Target, the NAD-reducing hydrogenase subunit HoxE: MCNSLKPQQQEFIANLCANFRNDSGELINILHKAQEHFGYLPQQVQEAIAHCLQIPVSKVYGVVTFYSLFTMTPKGKNPISICTGTACYVRGAEAIVTEFERRLGIKVGGTTSDGLFSLGCLRCVGACGLAPVVMVGEKIYPRVTAGEVEQIIAEYNG

Starting design, a 93-residue minibinder: GGPPPGNMTAKEFLNHHIKIVEYLIENYKSYAELYKLAASLQRGVDILSKKERKALLKFISGLLKIIEKGIKDKEEVKRLVRKELDKFIKRLQ

Here is the predicted structure of the unmutated complex.
Amino acid sequence: MCNSLKPQQQEFIANLCANFRNDSGELINILHKAQEHFGYLPQQVQEAIAHCLQIPVSKVYGVVTFYSLFTMTPKGKNPISICTGTACYVRGAEAIVTEFERRLGIKVGGTTSDGLFSLGCLRCVGACGLAPVVMVGEKIYPRVTAGEVEQIIAEYNG
Amino acid sequence: GGPPPGNMTAKEFLNHHIKIVEYLIENYKSYAELYKLAASLQRGVDILSKKERKALLKFISGLLKIIEKGIKDKEEVKRLVRKELDKFIKRLQ
Repeated sequence: MCNSLKPQQQEFIANLCANFRNDSGELINILHKAQEHFGYLPQQVQEAIAHCLQIPVSKVYGVVTFYSLFTMTPKGKNPISICTGTACYVRGAEAIVTEFERRLGIKVGGTTSDGLFSLGCLRCVGACGLAPVVMVGEKIYPRVTAGEVEQIIAEYNG
Repeated sequence: GGPPPGNMTAKEFLNHHIKIVEYLIENYKSYAELYKLAASLQRGVDILSKKERKALLKFISGLLKIIEKGIKDKEEVKRLVRKELDKFIKRLQ
């Protein structure tokens, strides 16, 4: 299993943290810049940041897993995120998730073999009038039905 | 739902929220990022006071209303989010 950072990657992180004066109060900004560079925030990147900022890696991990803006898994070219509202919308969102999984041939957390899609899921406040929400890259699709899943995927056929 | 990060105080927790919103304002690209943030902010609220929780829920509602408007002008979205952030910070005082 390859889990170590290359010297250039370690130096990038050290320079990034130094640009913020190794200030743990800038953790959010540092994580955003690291994710922009690496595409995701795997454990070894988090460990390097924690070392530079002199904080426990568990604190970095807590932030990374708390905000849906951050991810620990590599993304496909068109990352799909499915978000749901209230309990009554959760059942509708399950059908949408199931249809994406069926059509893409992957489970949530996976990336298609051609690298074109990855599939993620998150939860939101139940008062949201947009639910169920699907996001593909930077595009947001509100009030999605299971019947629309094929159309959404087709917009991004490589 | 979900637990707050590590051994974080309520103040530290809310500061992380403020920092991530400030980042999104400076680097605004799309409603997808804003929606992901709004979805995350509802987690870990058990460590917050009643006043802090109420302020946070109002902020989240404000963000969702901006998203529902579907405004195309990125600078207008950034101004509206900044306005909501300022209200949130004031309610915490």

The site on HoxE centered on Phe66, Tyr67, Ser68 and Leu69. The binder's first helix reached from there toward target Ile28, Glu26 and Lys59, while its second extended toward a nonpolar patch around target Met135, next to the acidic Glu138. All structures and binding effects described here were predicted by computation, and none was measured.

Trial 1, Tyr35Phe in helix 2, scored level with the starting design, which remained the working design. Phenylalanine kept tyrosine's contacts with target Cys83, Cys124, Val133 and Met135, and traded Leu130 and Ile140 for Ala127. The ring probably mattered more than the hydroxyl on this nonpolar surface.

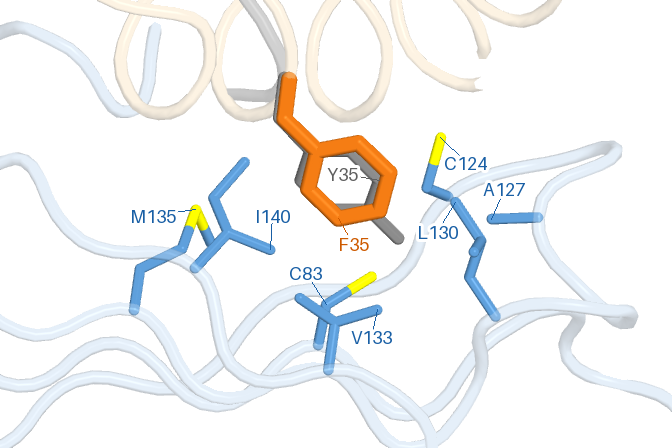
Tyr35Phe, with the old side chain gray, the new one orange and target residues, including Cys83, Cys124, Val133 and Met135, blue. Only one of the repeated predictions is pictured each time, with dashes for its possible hydrogen bonds; the text follows the consensus of the predictions, so the two can differ.

Trial 2, Ser30Asp in the loop before helix 2, gave a large predicted loss. Serine had hydrogen-bonded to the backbone of target Glu138. Aspartate lost that bond and brought a negative charge beside the glutamate, likely causing repulsion. The binder's salt bridges to target Lys59 and Glu26 also disappeared.

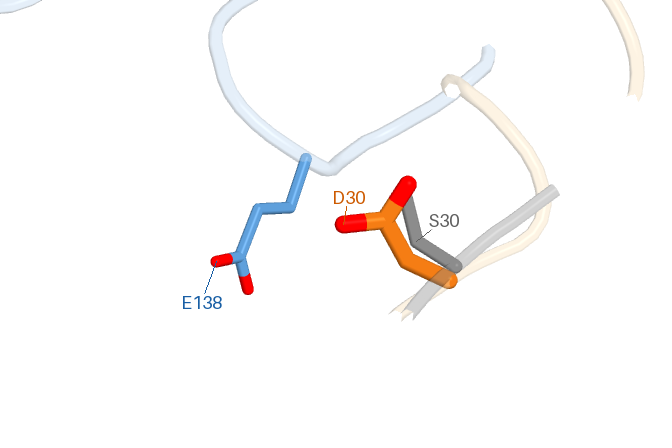
Ser30Asp beside target Glu138.

In trial 3, Lys29Ser in the same loop scored below the working design. Lysine had rested against target Glu138, which the short serine hardly reached. Binder Ser30 also lost its bond to that residue's backbone, suggesting that the longer, positive side chain helped position the loop.

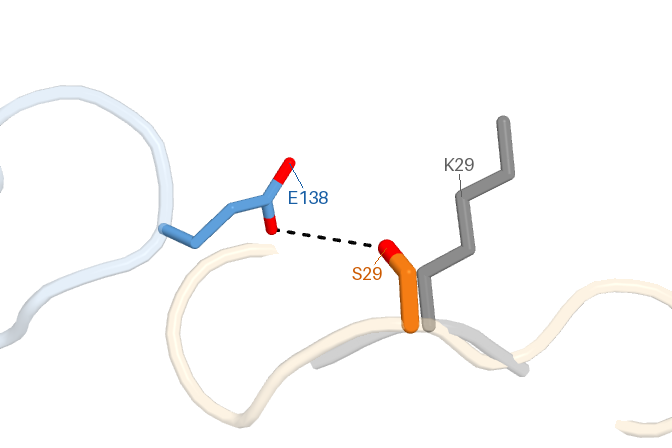
Lys29Ser beside target Glu138.

Trial 4, Glu68Lys in helix 3, was a predicted gain and became the working design. Glutamate had touched target Leu130, whereas lysine only grazed Ala127. Binder Ala32 gained contact with target Ile140, while binder His17 lost its side-chain hydrogen bond to Tyr67. These mixed shifts did not clearly explain the gain.

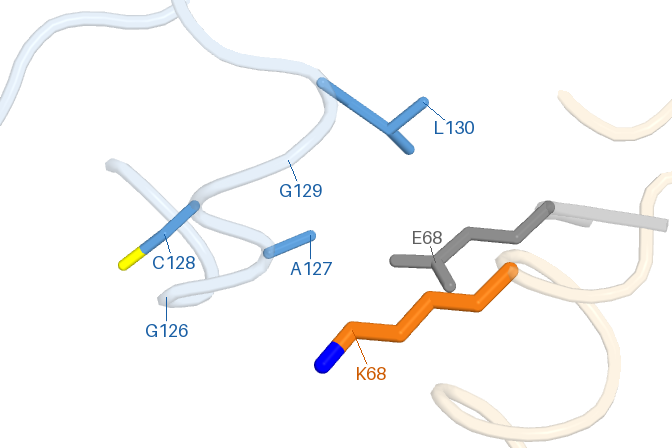
Glu68Lys with the target loop from Gly126 to Leu130.

Val45Leu in helix 2, trial 5, scored below the working design. Valine had lain against target Phe66, but leucine found no stable partner despite its greater size. Valine's compact shape may have fitted better beside the ring.

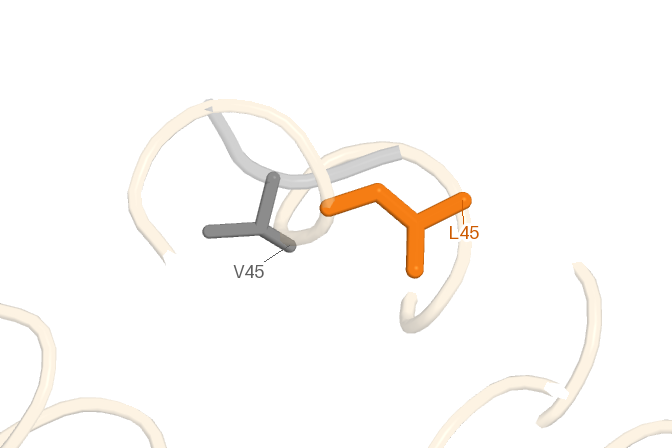
Val45Leu, with the old binder laid onto the new pose and no target residue near enough to draw.

Trial 6 made the neighboring change Gly44Ile and produced a large predicted loss. Isoleucine pressed against target Phe66, which glycine had only brushed, but the binder shifted and gave up contacts with target Lys59, Ile28 and Leu69 while gaining others. There was probably too little room here for a bulky side chain.

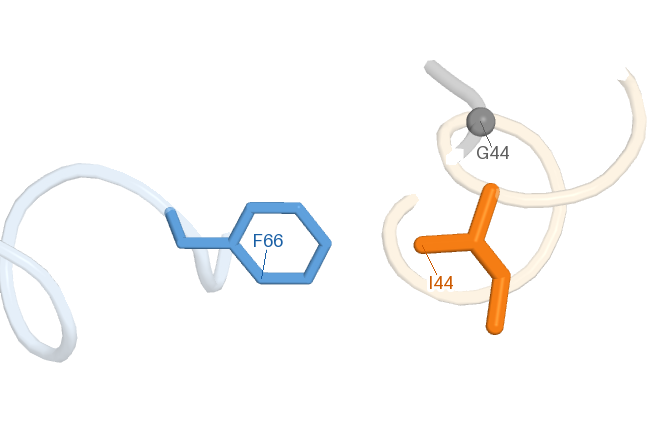
Gly44Ile beside target Phe66.

In trial 7, Ala39Trp in helix 2 scored far below the working design. Alanine had made only light contact, whereas tryptophan spread across target Ser81, Cys83, Leu122, Val125 and Met135 and hydrogen-bonded to the Arg123 backbone. Binder Ala32 and Lys36 lost packing against target Ile140 and Ser68, respectively, so the large ring may have disturbed the helix's seating.

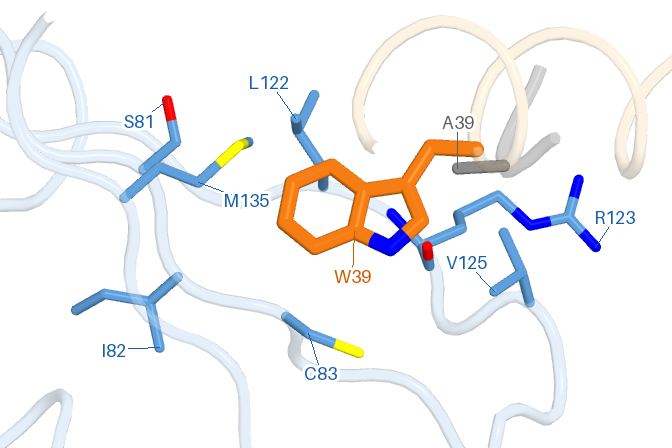
Ala39Trp among target residues including Cys83, Leu122, Arg123 and Met135.

Trial 8, Asn7Tyr in the N-terminal loop, brought a large predicted loss. Asparagine had skimmed target Lys59, while tyrosine lay against it and hydrogen-bonded to its backbone. Contacts with target Ile28, Leu69 and Glu138 were lost elsewhere, which may have outweighed the closer local fit.

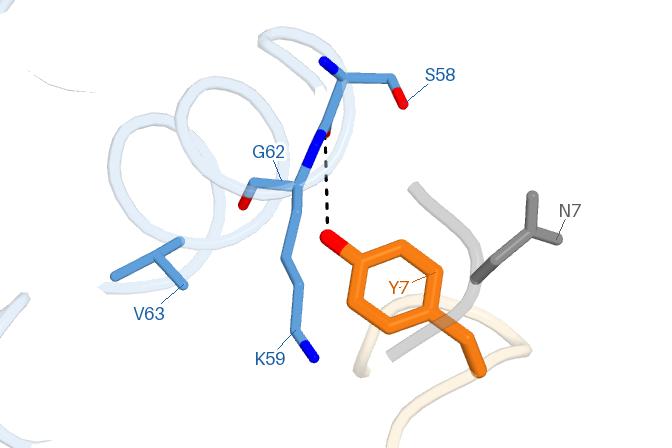
Asn7Tyr with target Ser58, Lys59, Gly62 and Val63.

Trial 9, Ile20Asp in helix 1, scored far below the working design. Isoleucine had nestled against target Ile28 and Tyr67, and with aspartate the binder could not be placed reliably. Burying a charge against those hydrophobic side chains was the likely cost.

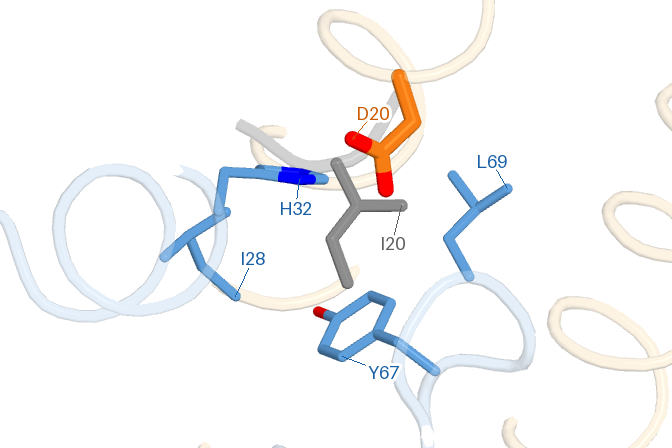
Ile20Asp with target Ile28, His32, Tyr67 and Leu69.

Trial 10, His17Thr in helix 1, scored above the working design and was carried forward. Histidine had by then been only marginally in contact with target Tyr67, whereas threonine hydrogen-bonded to it. The backbones of binder Phe13 and Asn7 also gained bonds to target Tyr67 and Lys59, respectively. The smaller polar residue perhaps let this region settle closer.

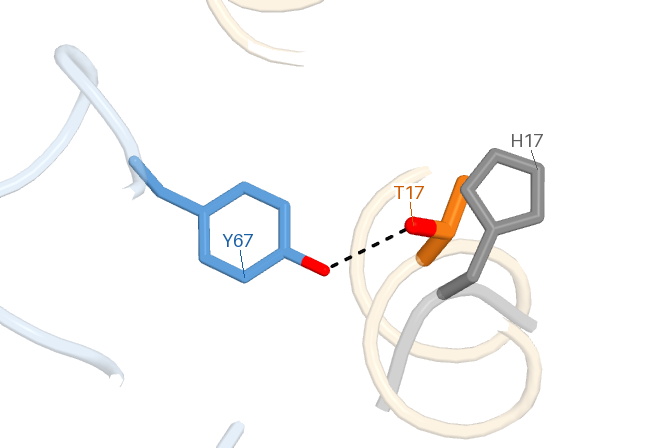
His17Thr beside target Tyr67.

In trial 11, Ser40Asp in helix 2 made no clear predicted difference and was not kept. Serine had hydrogen-bonded to the backbones of target Phe66 and Ser68 and to the Ser68 side chain. Aspartate preserved the bonds to Ser68, which may explain why its charge was tolerated.

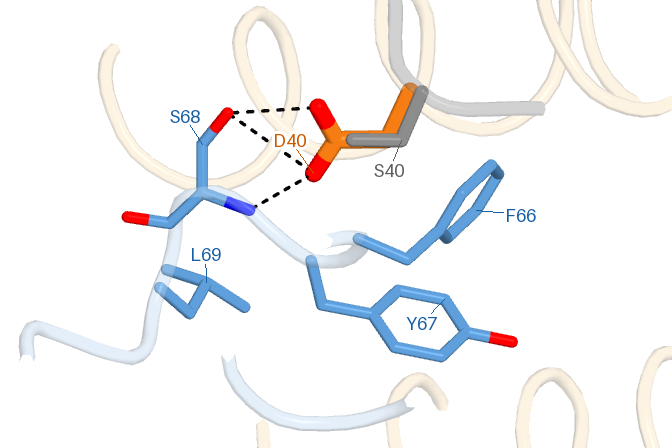
Ser40Asp with target Phe66, Tyr67, Ser68 and Leu69.

Gln42Arg in helix 2, trial 12, scored about even with the working design and was set aside. Both side chains leaned on target Val125, and the added charge found no partner.

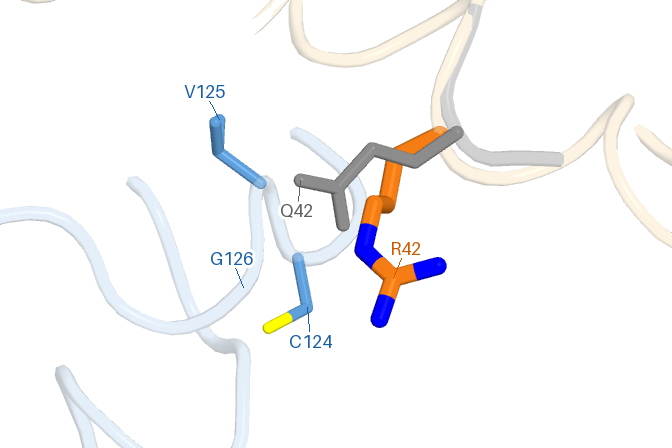
Gln42Arg with target Cys124, Val125 and Gly126.

Trial 13, Ile20Phe, was predicted to be neutral, so isoleucine stayed. The ring retained target Ile28 and Tyr67 and reached His32, Leu69 and Phe70, but binder Phe13 lost its hold on Tyr67. Taken with Ile20Asp, this suggested that hydrophobic character mattered more here than exact shape.

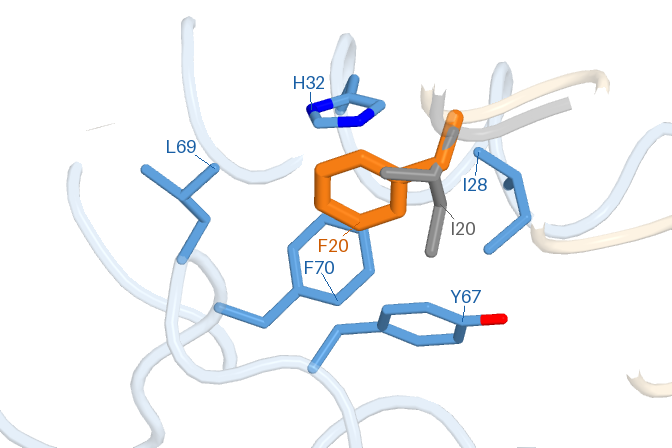
Ile20Phe with target Ile28, His32, Tyr67, Leu69 and Phe70.

Trial 14, Glu33Arg in helix 2, gave a predicted gain and entered the working design. Glutamate had touched target Leu69 while sitting near the like-charged Glu138. Arginine kept the Leu69 contact and formed a salt bridge with Glu138, apparently turning repulsion into attraction.

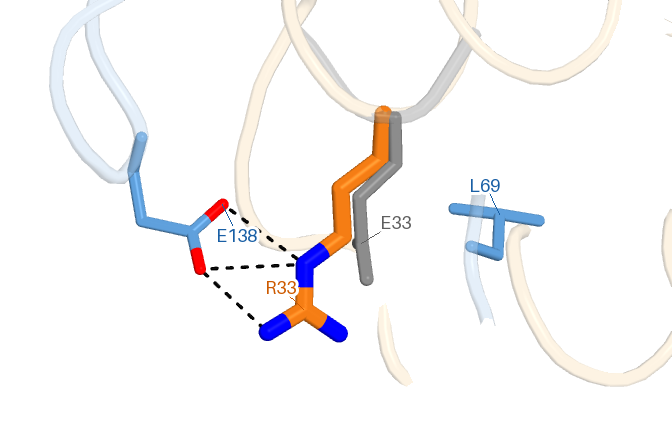
Glu33Arg with target Leu69 and Glu138.

In trial 15, Glu22Arg in helix 1 scored level with the working design and was not adopted. Neither residue made lasting contact with the target. Nearby, binder Lys19 exchanged its salt bridge with target Glu26 for a hydrogen bond to the Gly25 backbone.

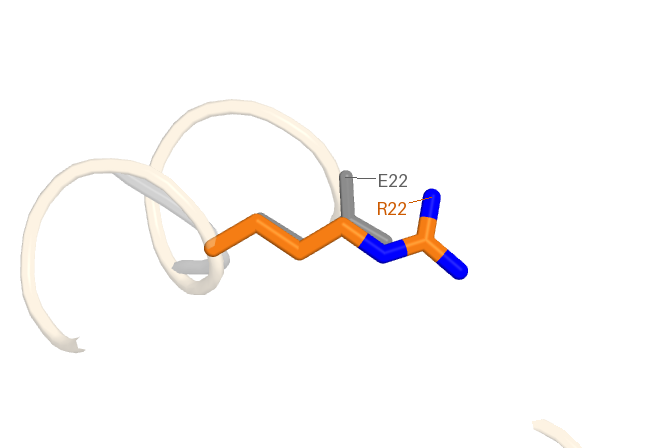
Glu22Arg, with no target residue near enough to draw.

Trial 16 repeated Gln42Arg, now with binder Arg33 present, and showed neither predicted gain nor loss. Arginine lay more fully against target Val125 than glutamine did, but this seemed to add little, and glutamine stayed.

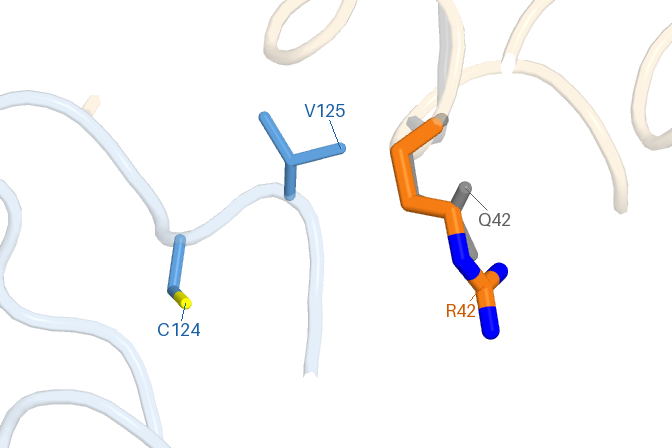
Gln42Arg with target Cys124 and Val125.

Trial 17, Tyr31Trp in helix 2, scored below the working design. Tryptophan rested on target Ile140, which tyrosine had scarcely reached, and binder Met8 gained contact with target Tyr67. These added contacts did not account for the loss.

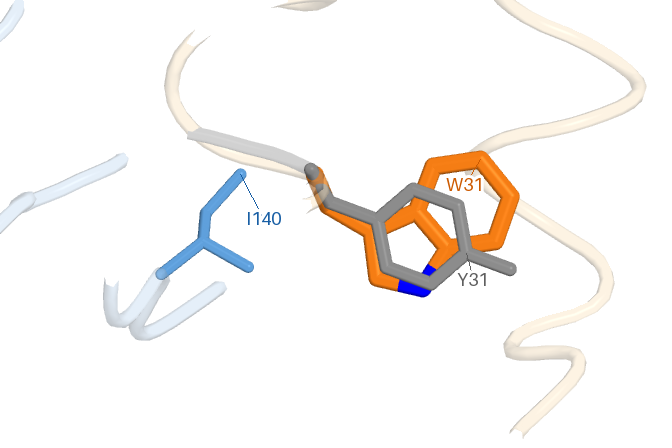
Tyr31Trp beside target Ile140.

Trial 18, Asp86Glu in helix 4, left the prediction essentially unchanged and was not kept. The charge was conserved, and neither side chain engaged the target consistently.

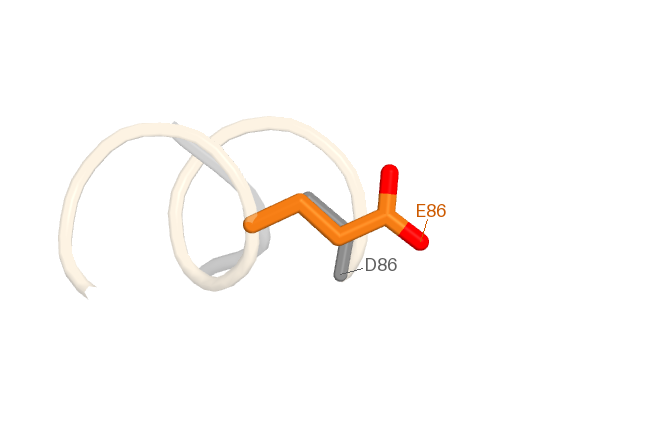
Asp86Glu, with no target residue near enough to draw.

The best design was His17Thr+Glu33Arg+Glu68Lys, which scored far above the start and had a confidently predicted interface.

Final sequence: GGPPPGNMTAKEFLNHTIKIVEYLIENYKSYARLYKLAASLQRGVDILSKKERKALLKFISGLLKIIKKGIKDKEEVKRLVRKELDKFIKRLQ

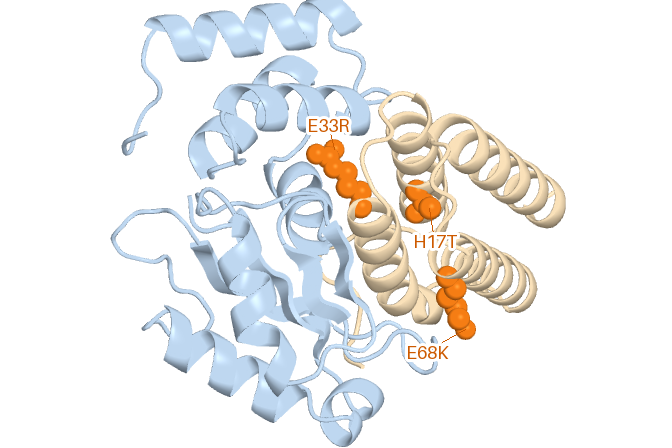
The final complex, with the target pale blue, the binder pale orange and the side chains changed by His17Thr+Glu33Arg+Glu68Lys as orange spheres.

Overall, the predictions favored a binder that covered target Phe66, Tyr67 and Leu69 with hydrophobic side chains, here Phe13, Ile20, Leu24 and Leu37, and placed an aromatic ring at binder position 35 against the Met135 patch. They favored small hydrogen-bonding residues at binder positions 17 and 40, facing target Tyr67 and Ser68. Around target Glu138 they preferred binder Lys29, Ser30 and Arg33, combining positive charge with a bond to the target backbone. Lysine was also preferred to glutamate at binder position 68, for unclear reasons.

The predictions disfavored acidic residues near target Glu138, aspartate at binder position 20, and the larger side chains tried at binder positions 7, 31, 39, 44 and 45. Most of those larger residues added local contact and still lowered predicted binding, so matching charge and preserving the existing fit appeared to count for more than adding bulk.